# Side-chain replacements in a minibinder against a peptidase C39-like protein

The target is a peptidase C39-like domain-containing protein from Bacillaceae.

Target sequence: MISVNGKSQYDKDIKQKYRSSACGPVTVSVILNYWFSDAYFLSINELYKKLFTTPIGTFRFSMVRRLRKILGTNWSIKSSNRIDEVINELQSGHPVAAKFDKYFTFRFLSPSLYSYHWVVLIGYEIIKGEIYLYFHDNGGPARISKIRRVLYSEHSSVLRFVLITPLQSKKTPHYELHPNC

Starting binder: MPDFKLRRIEERDEITLEFEDGTRRTYDVRNEAVKDLFERLFRKIFDEDLTAEEAAEEAKRILGPENAIRVEN

Folding the sequences together gives this model.
């Protein structure tokens, strides 16, 4: 399993108004801190803004587009729905952003009826032909991030992935903020 | 209190917006032009601190039915 520093989206350094919808920015922050060794990253509050996160979370296409602008051309950022691509990334020691998302009803002034949840994939197991995925959740109001496991076949219809990989290999990536607007 | 429903179904890279009058519009987010429209909407909601009612009206305007793959009344 890949060693990452899990983060709760309810930690005090995150603006209170962001916390309930910050799972995307937190997921990105955990992955990028893995690659940059926690040294030089945008805060989760800044990532929330730069990823165009909404009160209902971060849309996958927005995460991809925005990360390409934030990190520049030295990174491969792509959506995937293929478990074989995810396993290849995990085998290479690359954490993967994953989303559990079936559908939801959002009322802007009321709590959502369904969870919309990004997590950090850190490993897998194959047991009797079944794929199990290991991930850090993003904590809860009174709970730190924990490692959890799911059976892929039970969730395959709602799992969506973003692959975030430096093109210059290993753990010494370079990143750039988008230069102009 | 004014409100609206955004229902998102990403099962096939689609987003469905459901408005207070029950109208539903489904968009294919594999389409780059559709992504541009959603980014414009999200940026406006965030930058201008739109209320739910304002965000729904902007969604109706920016994401017109001509850009949807399905419109249901």
């Amino acid at each position: 399993m890949i060693s990452v520093n899990g983060k709760s989206q309810y930690d005090k350094d995150i603006k209170q108004k962001y916390r309930s919808s910050a799972c995307g920015p937190v997921t990105v922050s955990v992955i990028l801190n893995y690659w940059f060794s926690d040294a030089y990253f945008l805060s989760i509050n800044e990532l929330y803004k730069k990823l165009f996160t909404t009160p209902i979370g971060t849309f996958r296409f927005s995460m991809v587009r925005r990360l390409r602008k934030i990190l520049g051309t030295n990174w491969s950022i792509k959506s995937s729905n293929r478990i074989d691509e995810v396993i290849n990334e995990l085998q290479s020691g690359h954490p993967v952003a994953a989303k559990f998302d079936k559908y939801f009803t959002f009322r802007f002034l009321s709590p959502s009826l369904y969870s919309y949840h990004w997590v950090v994939l850190i490993g897998y197991e194959i047991i009797k032909g079944e794929i199990y995925l290991y991930f850090h959740d993003n904590g809860g109001p009174a709970r730190i991030s924990k490692i959890r496991r799911v059976l892929y076949s039970e969730h395959s219809s709602v799992l969506r992935f973003v692959l975030i990989t430096p093109l210059q290999s290993k753990k010494t990536p370079h990143y750039e903020l988008h230069p102009n607007c | 209190m004014p409100d609206f429903k955004l229902r998102r179904i990403e099962e096939r890279d689609e987003i469905t917006l459901e408005f207070e009058d029950g109208t539903r519009r489904t968009y294919d987010v594999r389409n780059e032009a559709v992504k541009d429209l959603f980014e414009r909407l999200f940026r406006k909601i965030f930058d201008e601190d739109l209320t739910a009612e304002e965000a729904a009206e902007e969604a109706k305007r920016i994401l017109g039915p001509e850009n949807a793959i399905r419109v249901e009344n």

All structures, and all verdicts on whether binding strengthens, weakens or holds, are computed rather than measured.

## 1. What does Leu50→Tyr/Ala52→Phe do to the starting binder?

The variant is far inferior by the score. The binder's loop residue Leu50 has no steady target contact, while Ala52, in helix 2, rests on target Phe108. With both enlarged, no reliable binding arrangement emerges, and neither can be singled out.

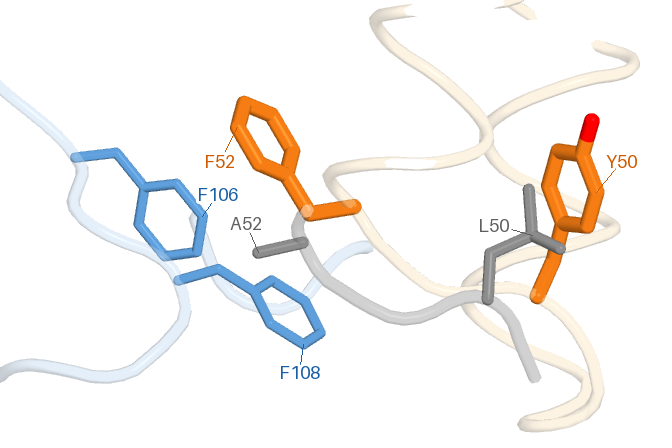
Leu50→Tyr/Ala52→Phe is overlaid on the earlier pose, with old side chains gray, new ones orange, and target Phe106 and Phe108 blue. Only one of the repeated predictions is pictured each time, with dashes for its possible hydrogen bonds; the description keeps to bonds found in a majority of the models.

## 2. How does Arg8→Glu/Asp36→Phe fare?

By the score, it is far inferior to the start, with no dependable pose. Binder Arg8 (strand 1) and Asp36 (helix 1) originally form salt bridges with target Asp101 and Arg65, respectively. Losing either charge pairing could be costly.

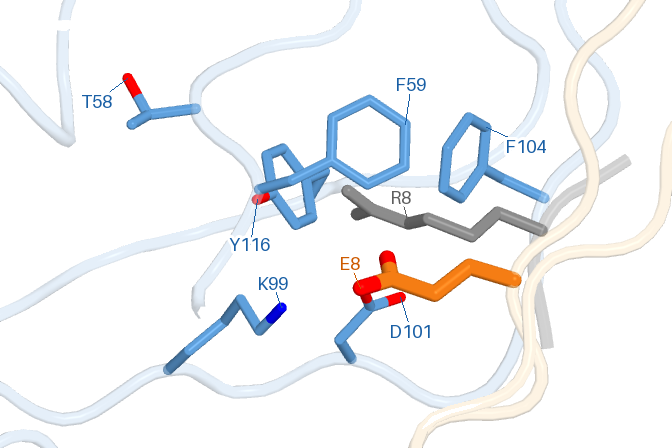
Arg8→Glu is overlaid on the earlier pose near target Phe59, Lys99 and Asp101.

## 3. What follows from Glu32→Trp?

A far inferior score follows. In helix 1, binder Glu32 holds target Arg65 through a salt bridge and a backbone hydrogen bond. Tryptophan lacks the negative charge, which may explain why the binder's placement becomes uncertain.

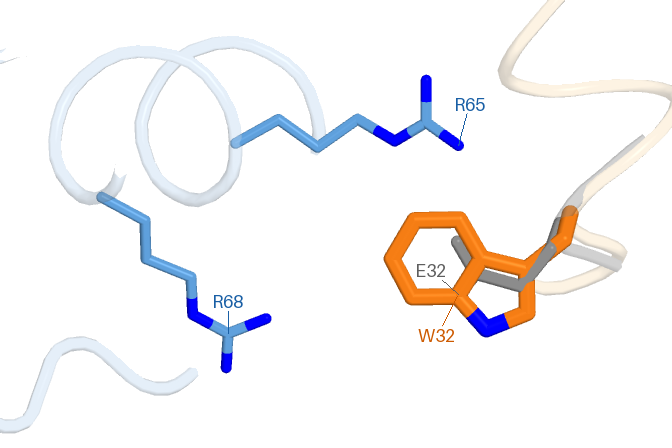
Glu32→Trp is overlaid on the earlier pose beside target Arg65 and Arg68.

## 4. How does Lys35→Tyr compare?

It too is far inferior by the score. Binder Lys35, in helix 1, lies against target Phe61 and Arg65. The variant has no convincing pose, perhaps because a rigid ring fits less readily than a flexible chain.

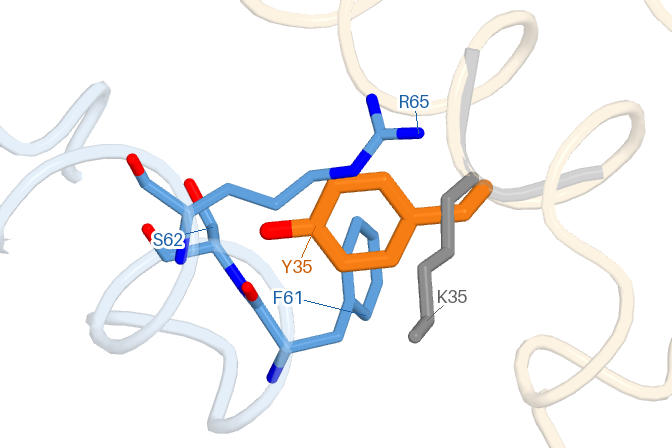
Lys35→Tyr is overlaid on the earlier pose beside target Phe61 and Arg65.

## 5. What about Ile15→Met/Glu32→Leu?

The score rates this pair far inferior, and its pose is unresolved. Binder Ile15, in strand 2, originally touches target Phe59 and Phe61. Leucine at 32 cannot form the salt bridge to target Arg65, though methionine may share the blame.

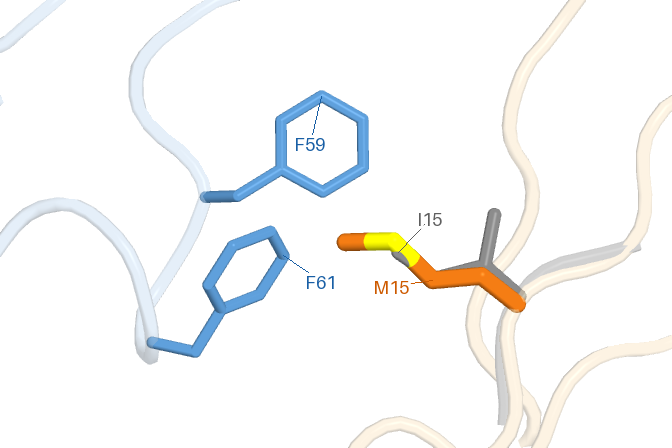
Ile15→Met is overlaid on the earlier pose near target Phe59 and Phe61.

## 6. What does Leu50→Tyr do alone?

It is far inferior by the score, so the start remains the running best. This replacement alone makes the pose uncertain, which the contacts do not explain: binder Leu50 has no steady target partner.

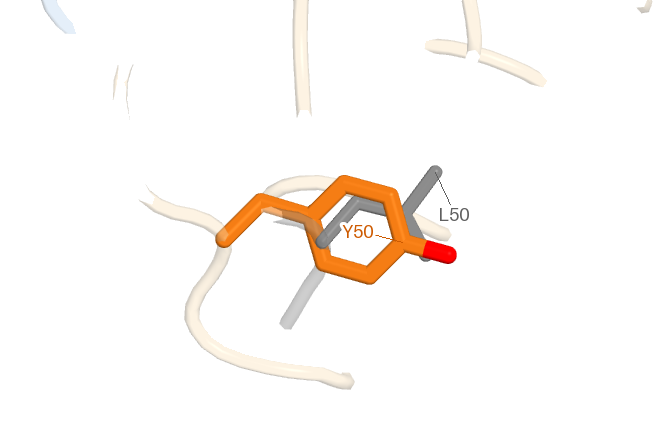
Leu50→Tyr appears with no target residue close enough to draw.

## 7. What happens with Arg12→Asp?

The design is far superior by the score and becomes the running best. Binder Arg12, in a loop, only grazes target Arg160. Aspartate forms a salt bridge there, a hydrogen bond to target Asn81 and a backbone hydrogen bond to target Arg60. An acid probably suits this positive patch better than another arginine.

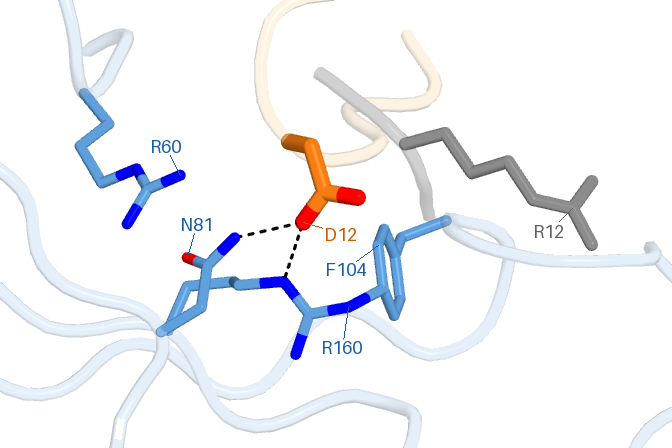
Arg12→Asp is shown among target Arg60, Asn81 and Arg160.

## 8. With Asp12 carried forward, how does Arg24→Gln/Glu39→Asp do?

It proves far inferior by the score and cannot be placed reliably. Binder Arg24, in strand 3, has no lasting target contact, whereas Glu39, in helix 1, touches target Phe52 and pairs with Arg65. Shorter aspartate may lack the reach, but its effect is not isolated.

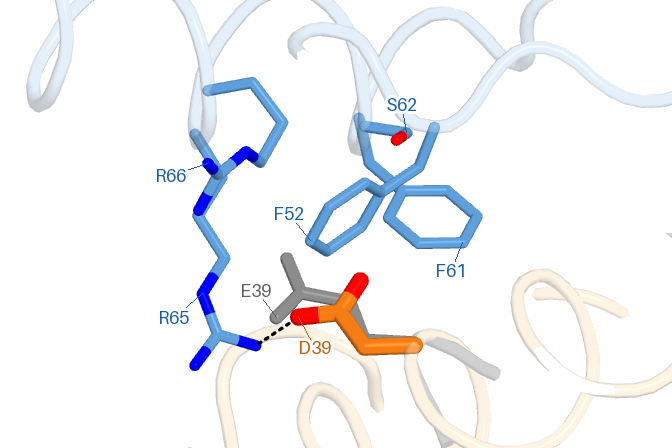
Glu39→Asp is shown near target Phe52, Arg65 and Arg66.

## 9. Where does Lys35→Arg stand?

Its score is far inferior to that of the running best, and its pose is doubtful. Binder Lys35 touches target Phe61 and sits near the like charge of target Arg65. Arginine stays positive, suggesting that lysine's slim shape matters.

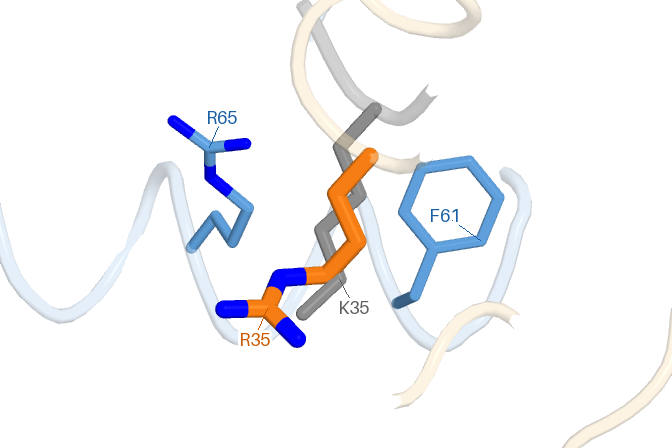
Lys35→Arg is shown beside target Phe61 and Arg65.

## 10. What comes of Ile15→Asp/Phe42→Thr?

The result is far inferior by the score, without a trustworthy pose. Binder Ile15 and Phe42 (helix 1) both cover target Phe59 and Phe61, and Phe42 also reaches target Phe52 and Thr54. Small polar groups probably match this aromatic surface poorly.

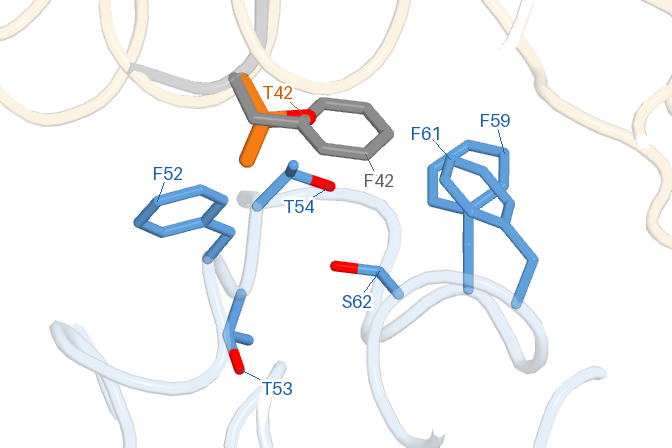
Phe42→Thr is overlaid on the earlier pose among target Phe52, Phe59 and Phe61.

## 11. How does Glu10→Trp/Glu11→Tyr turn out?

The score marks it as far inferior. Binder Glu10, in strand 1, pairs with target Lys99 and hydrogen-bonds to the target's Arg60 backbone, while tryptophan merely brushes target Arg160. The binder shifts, and its new loop residue Tyr11 leans on target Asp101, apparently a poor exchange for those polar links.

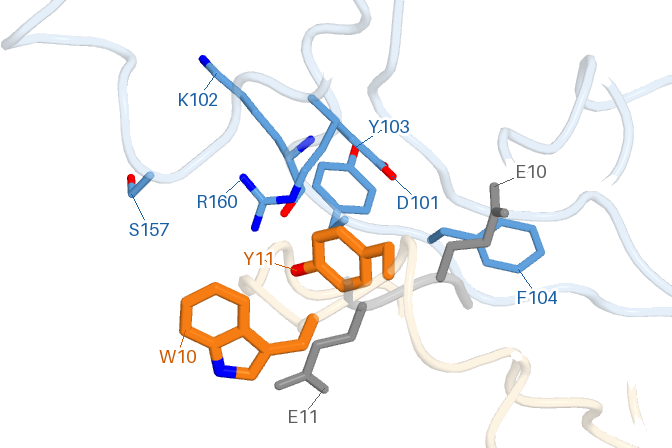
Glu10→Trp/Glu11→Tyr is shown near target Asp101 and Arg160, with the old binder overlaid on the new pose.

## 12. What is the effect of Arg8→Ile/Val29→Leu?

This pair is superior by the score and joins Asp12 in the running best. Binder Ile8 gives up several of arginine's contacts but keeps target Phe59 and gains a backbone hydrogen bond with target Phe104. Binder loop residue 29 touches target Phe61 either way. Removing a positive charge near target Lys99 may help, as may leucine's extra bulk.

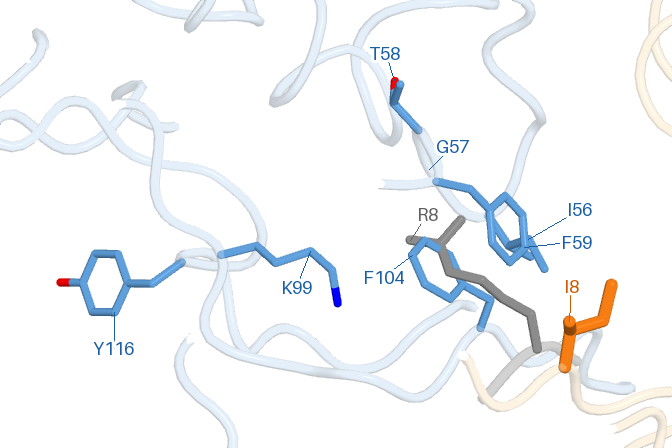
Arg8→Ile is shown among target Phe59, Lys99 and Phe104.

## 13. How about Lys35→Ile/Asp36→Tyr?

By the score, the variant is far inferior. Binder Ile35 still touches target Phe61 and Arg65, but Tyr36 forfeits the salt bridge to Arg65. Binder Asp12 also loses its bridges to target Arg60 and Arg160, so diminished charge pairing is a plausible cause.

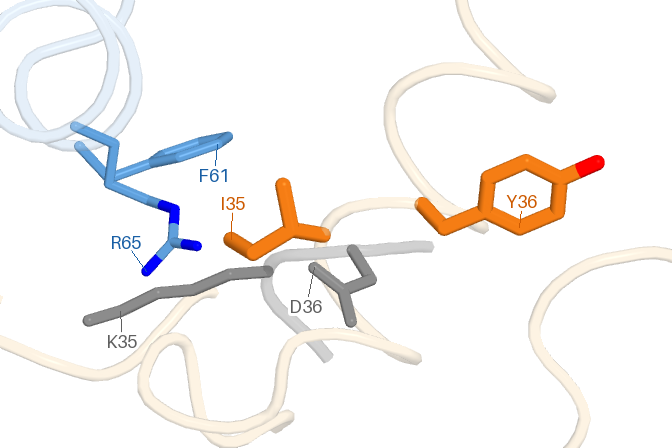
Lys35→Ile/Asp36→Tyr is shown beside target Phe61 and Arg65.

## 14. What does Arg43→Ala/Phe46→Asp bring?

It brings a superior score, and both helix 1 replacements enter the running best. Binder Ala43 retains contact with target Phe52. Where Phe46 lies against target Tyr18, Tyr48 and Lys49, Asp46 forms salt bridges with target Lys17 and Lys49 and hydrogen-bonds to Tyr18. An acid seems suited to these lysines, although the pose shifts and alanine may contribute.

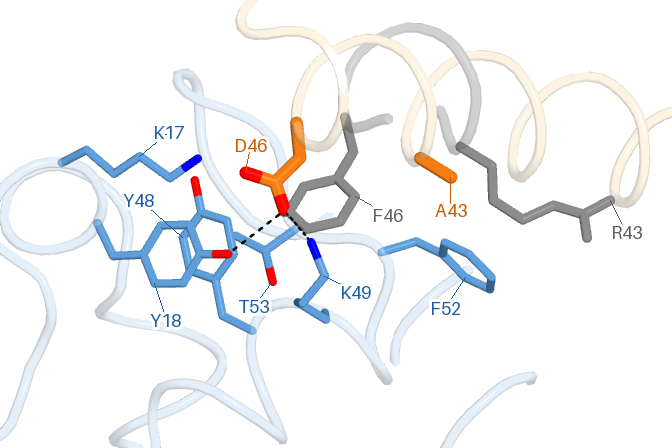
Arg43→Ala/Phe46→Asp is shown near target Lys17, Tyr18, Lys49 and Phe52.

## 15. How does Phe4→Asp/Phe42→Ile perform?

It is inferior by the score. Binder loop position 4 has no steady target partner in either form. Ile42 keeps target Phe52 and Thr54 but loses Phe59 and Phe61 as the binder moves, suggesting that the larger ring better spans this patch.

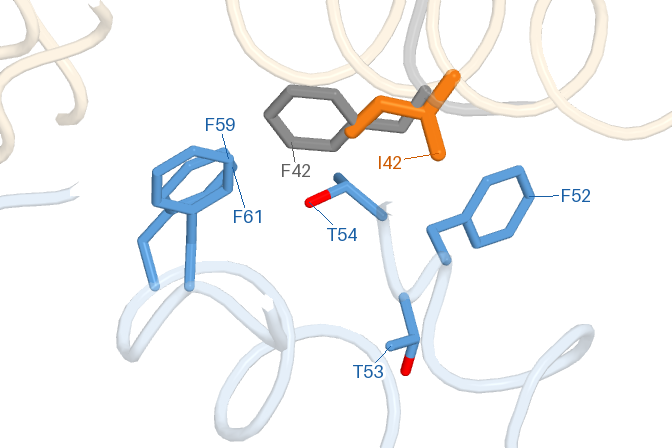
Phe42→Ile is shown among target Phe52, Thr54, Phe59 and Phe61.

## 16. What results from Arg7→Gly?

The score is inferior to that of the running best. Neither residue at this strand 1 position steadily touches the target, so direct contacts offer no explanation. The pose shifts, possibly because glycine loosens the strand.

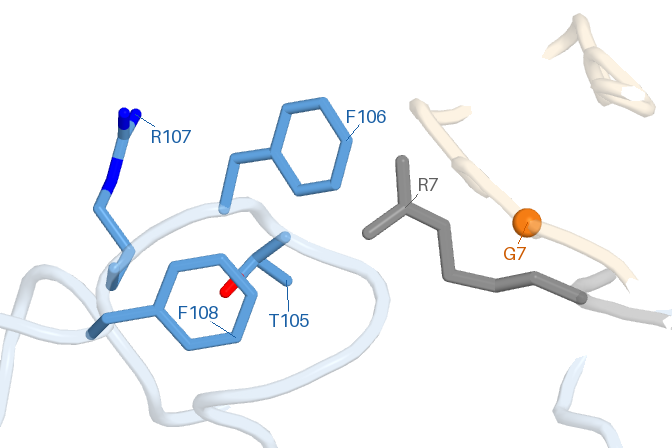
Arg7→Gly is shown near target Thr105, Phe106 and Arg107.

## 17. And Arg7→Lys?

The two are about level by the score, and the running best keeps Arg7. Lysine likewise makes no steady target contact. Although the pose again shifts, lysine may support the strand better than glycine does.

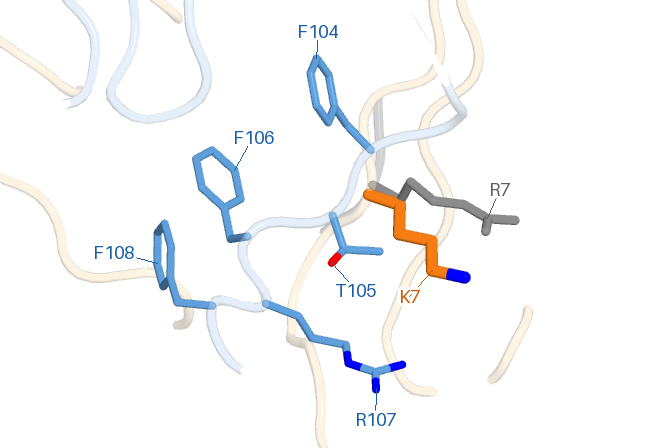
Arg7→Lys is shown near target Phe104, Phe106 and Arg107.

## 18. What does Ile8→Asp/Asp46→Gln do?

It leaves the design far inferior by the score. Binder Asp8 loses contact with target Phe59 and sits near negatively charged target Asp101. In the shifted pose, binder Gln46 hydrogen-bonds to the target backbone at Tyr48 and Thr53 but lacks both lysine salt bridges. Either change could be responsible.

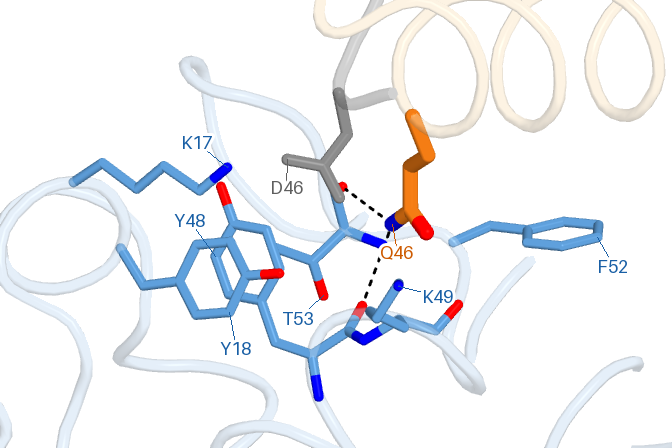
Asp46→Gln is shown among target Lys17, Tyr48, Lys49 and Thr53.

## Which design is best overall, and what does this target want?

The best design comes from trial 14 and carries Arg8→Ile/Arg12→Asp/Val29→Leu/Arg43→Ala/Phe46→Asp. It is far superior to the start by the score, with a confidently predicted interface.

Final binder: MPDFKLRIIEEDDEITLEFEDGTRRTYDLRNEAVKDLFERLFAKIDDEDLTAEEAAEEAKRILGPENAIRVEN

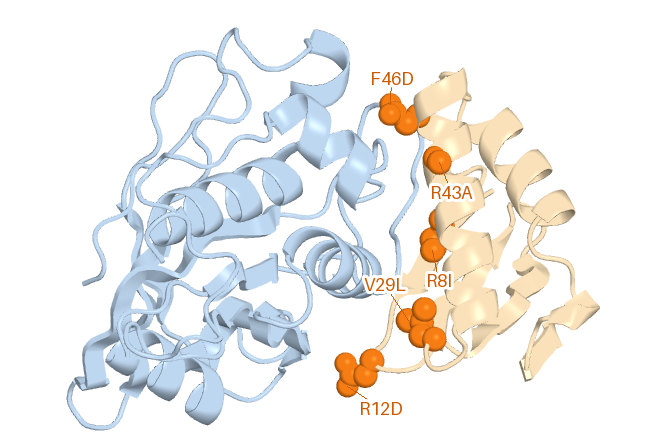
The final complex shows the target in pale blue and the binder in pale orange, with side chains changed from the start as orange spheres.

The predictions favor a hydrophobic center over target Phe52, Phe59 and Phe61. The binder's aromatic Phe42 spans all three, supported by Ile8, Ile15, Leu29 and Phe38.

Around that center, they favor binder acids facing the target's positive charges: Glu10 at target Lys99, Asp12 at target Arg60, and Asp46 at target Lys17 and Lys49, with binder Glu32, Asp36 and Glu39 surrounding target Arg65. Of the retained replacements, only Arg12→Asp shows its benefit in isolation.

They also favor keeping binder Lys35, Leu50, and arginine or lysine at position 7. The changes to avoid, several seen only in pairs, are removing those acids, shortening Glu39, shrinking Phe42, putting polar groups on the aromatic patch and placing glycine at position 7.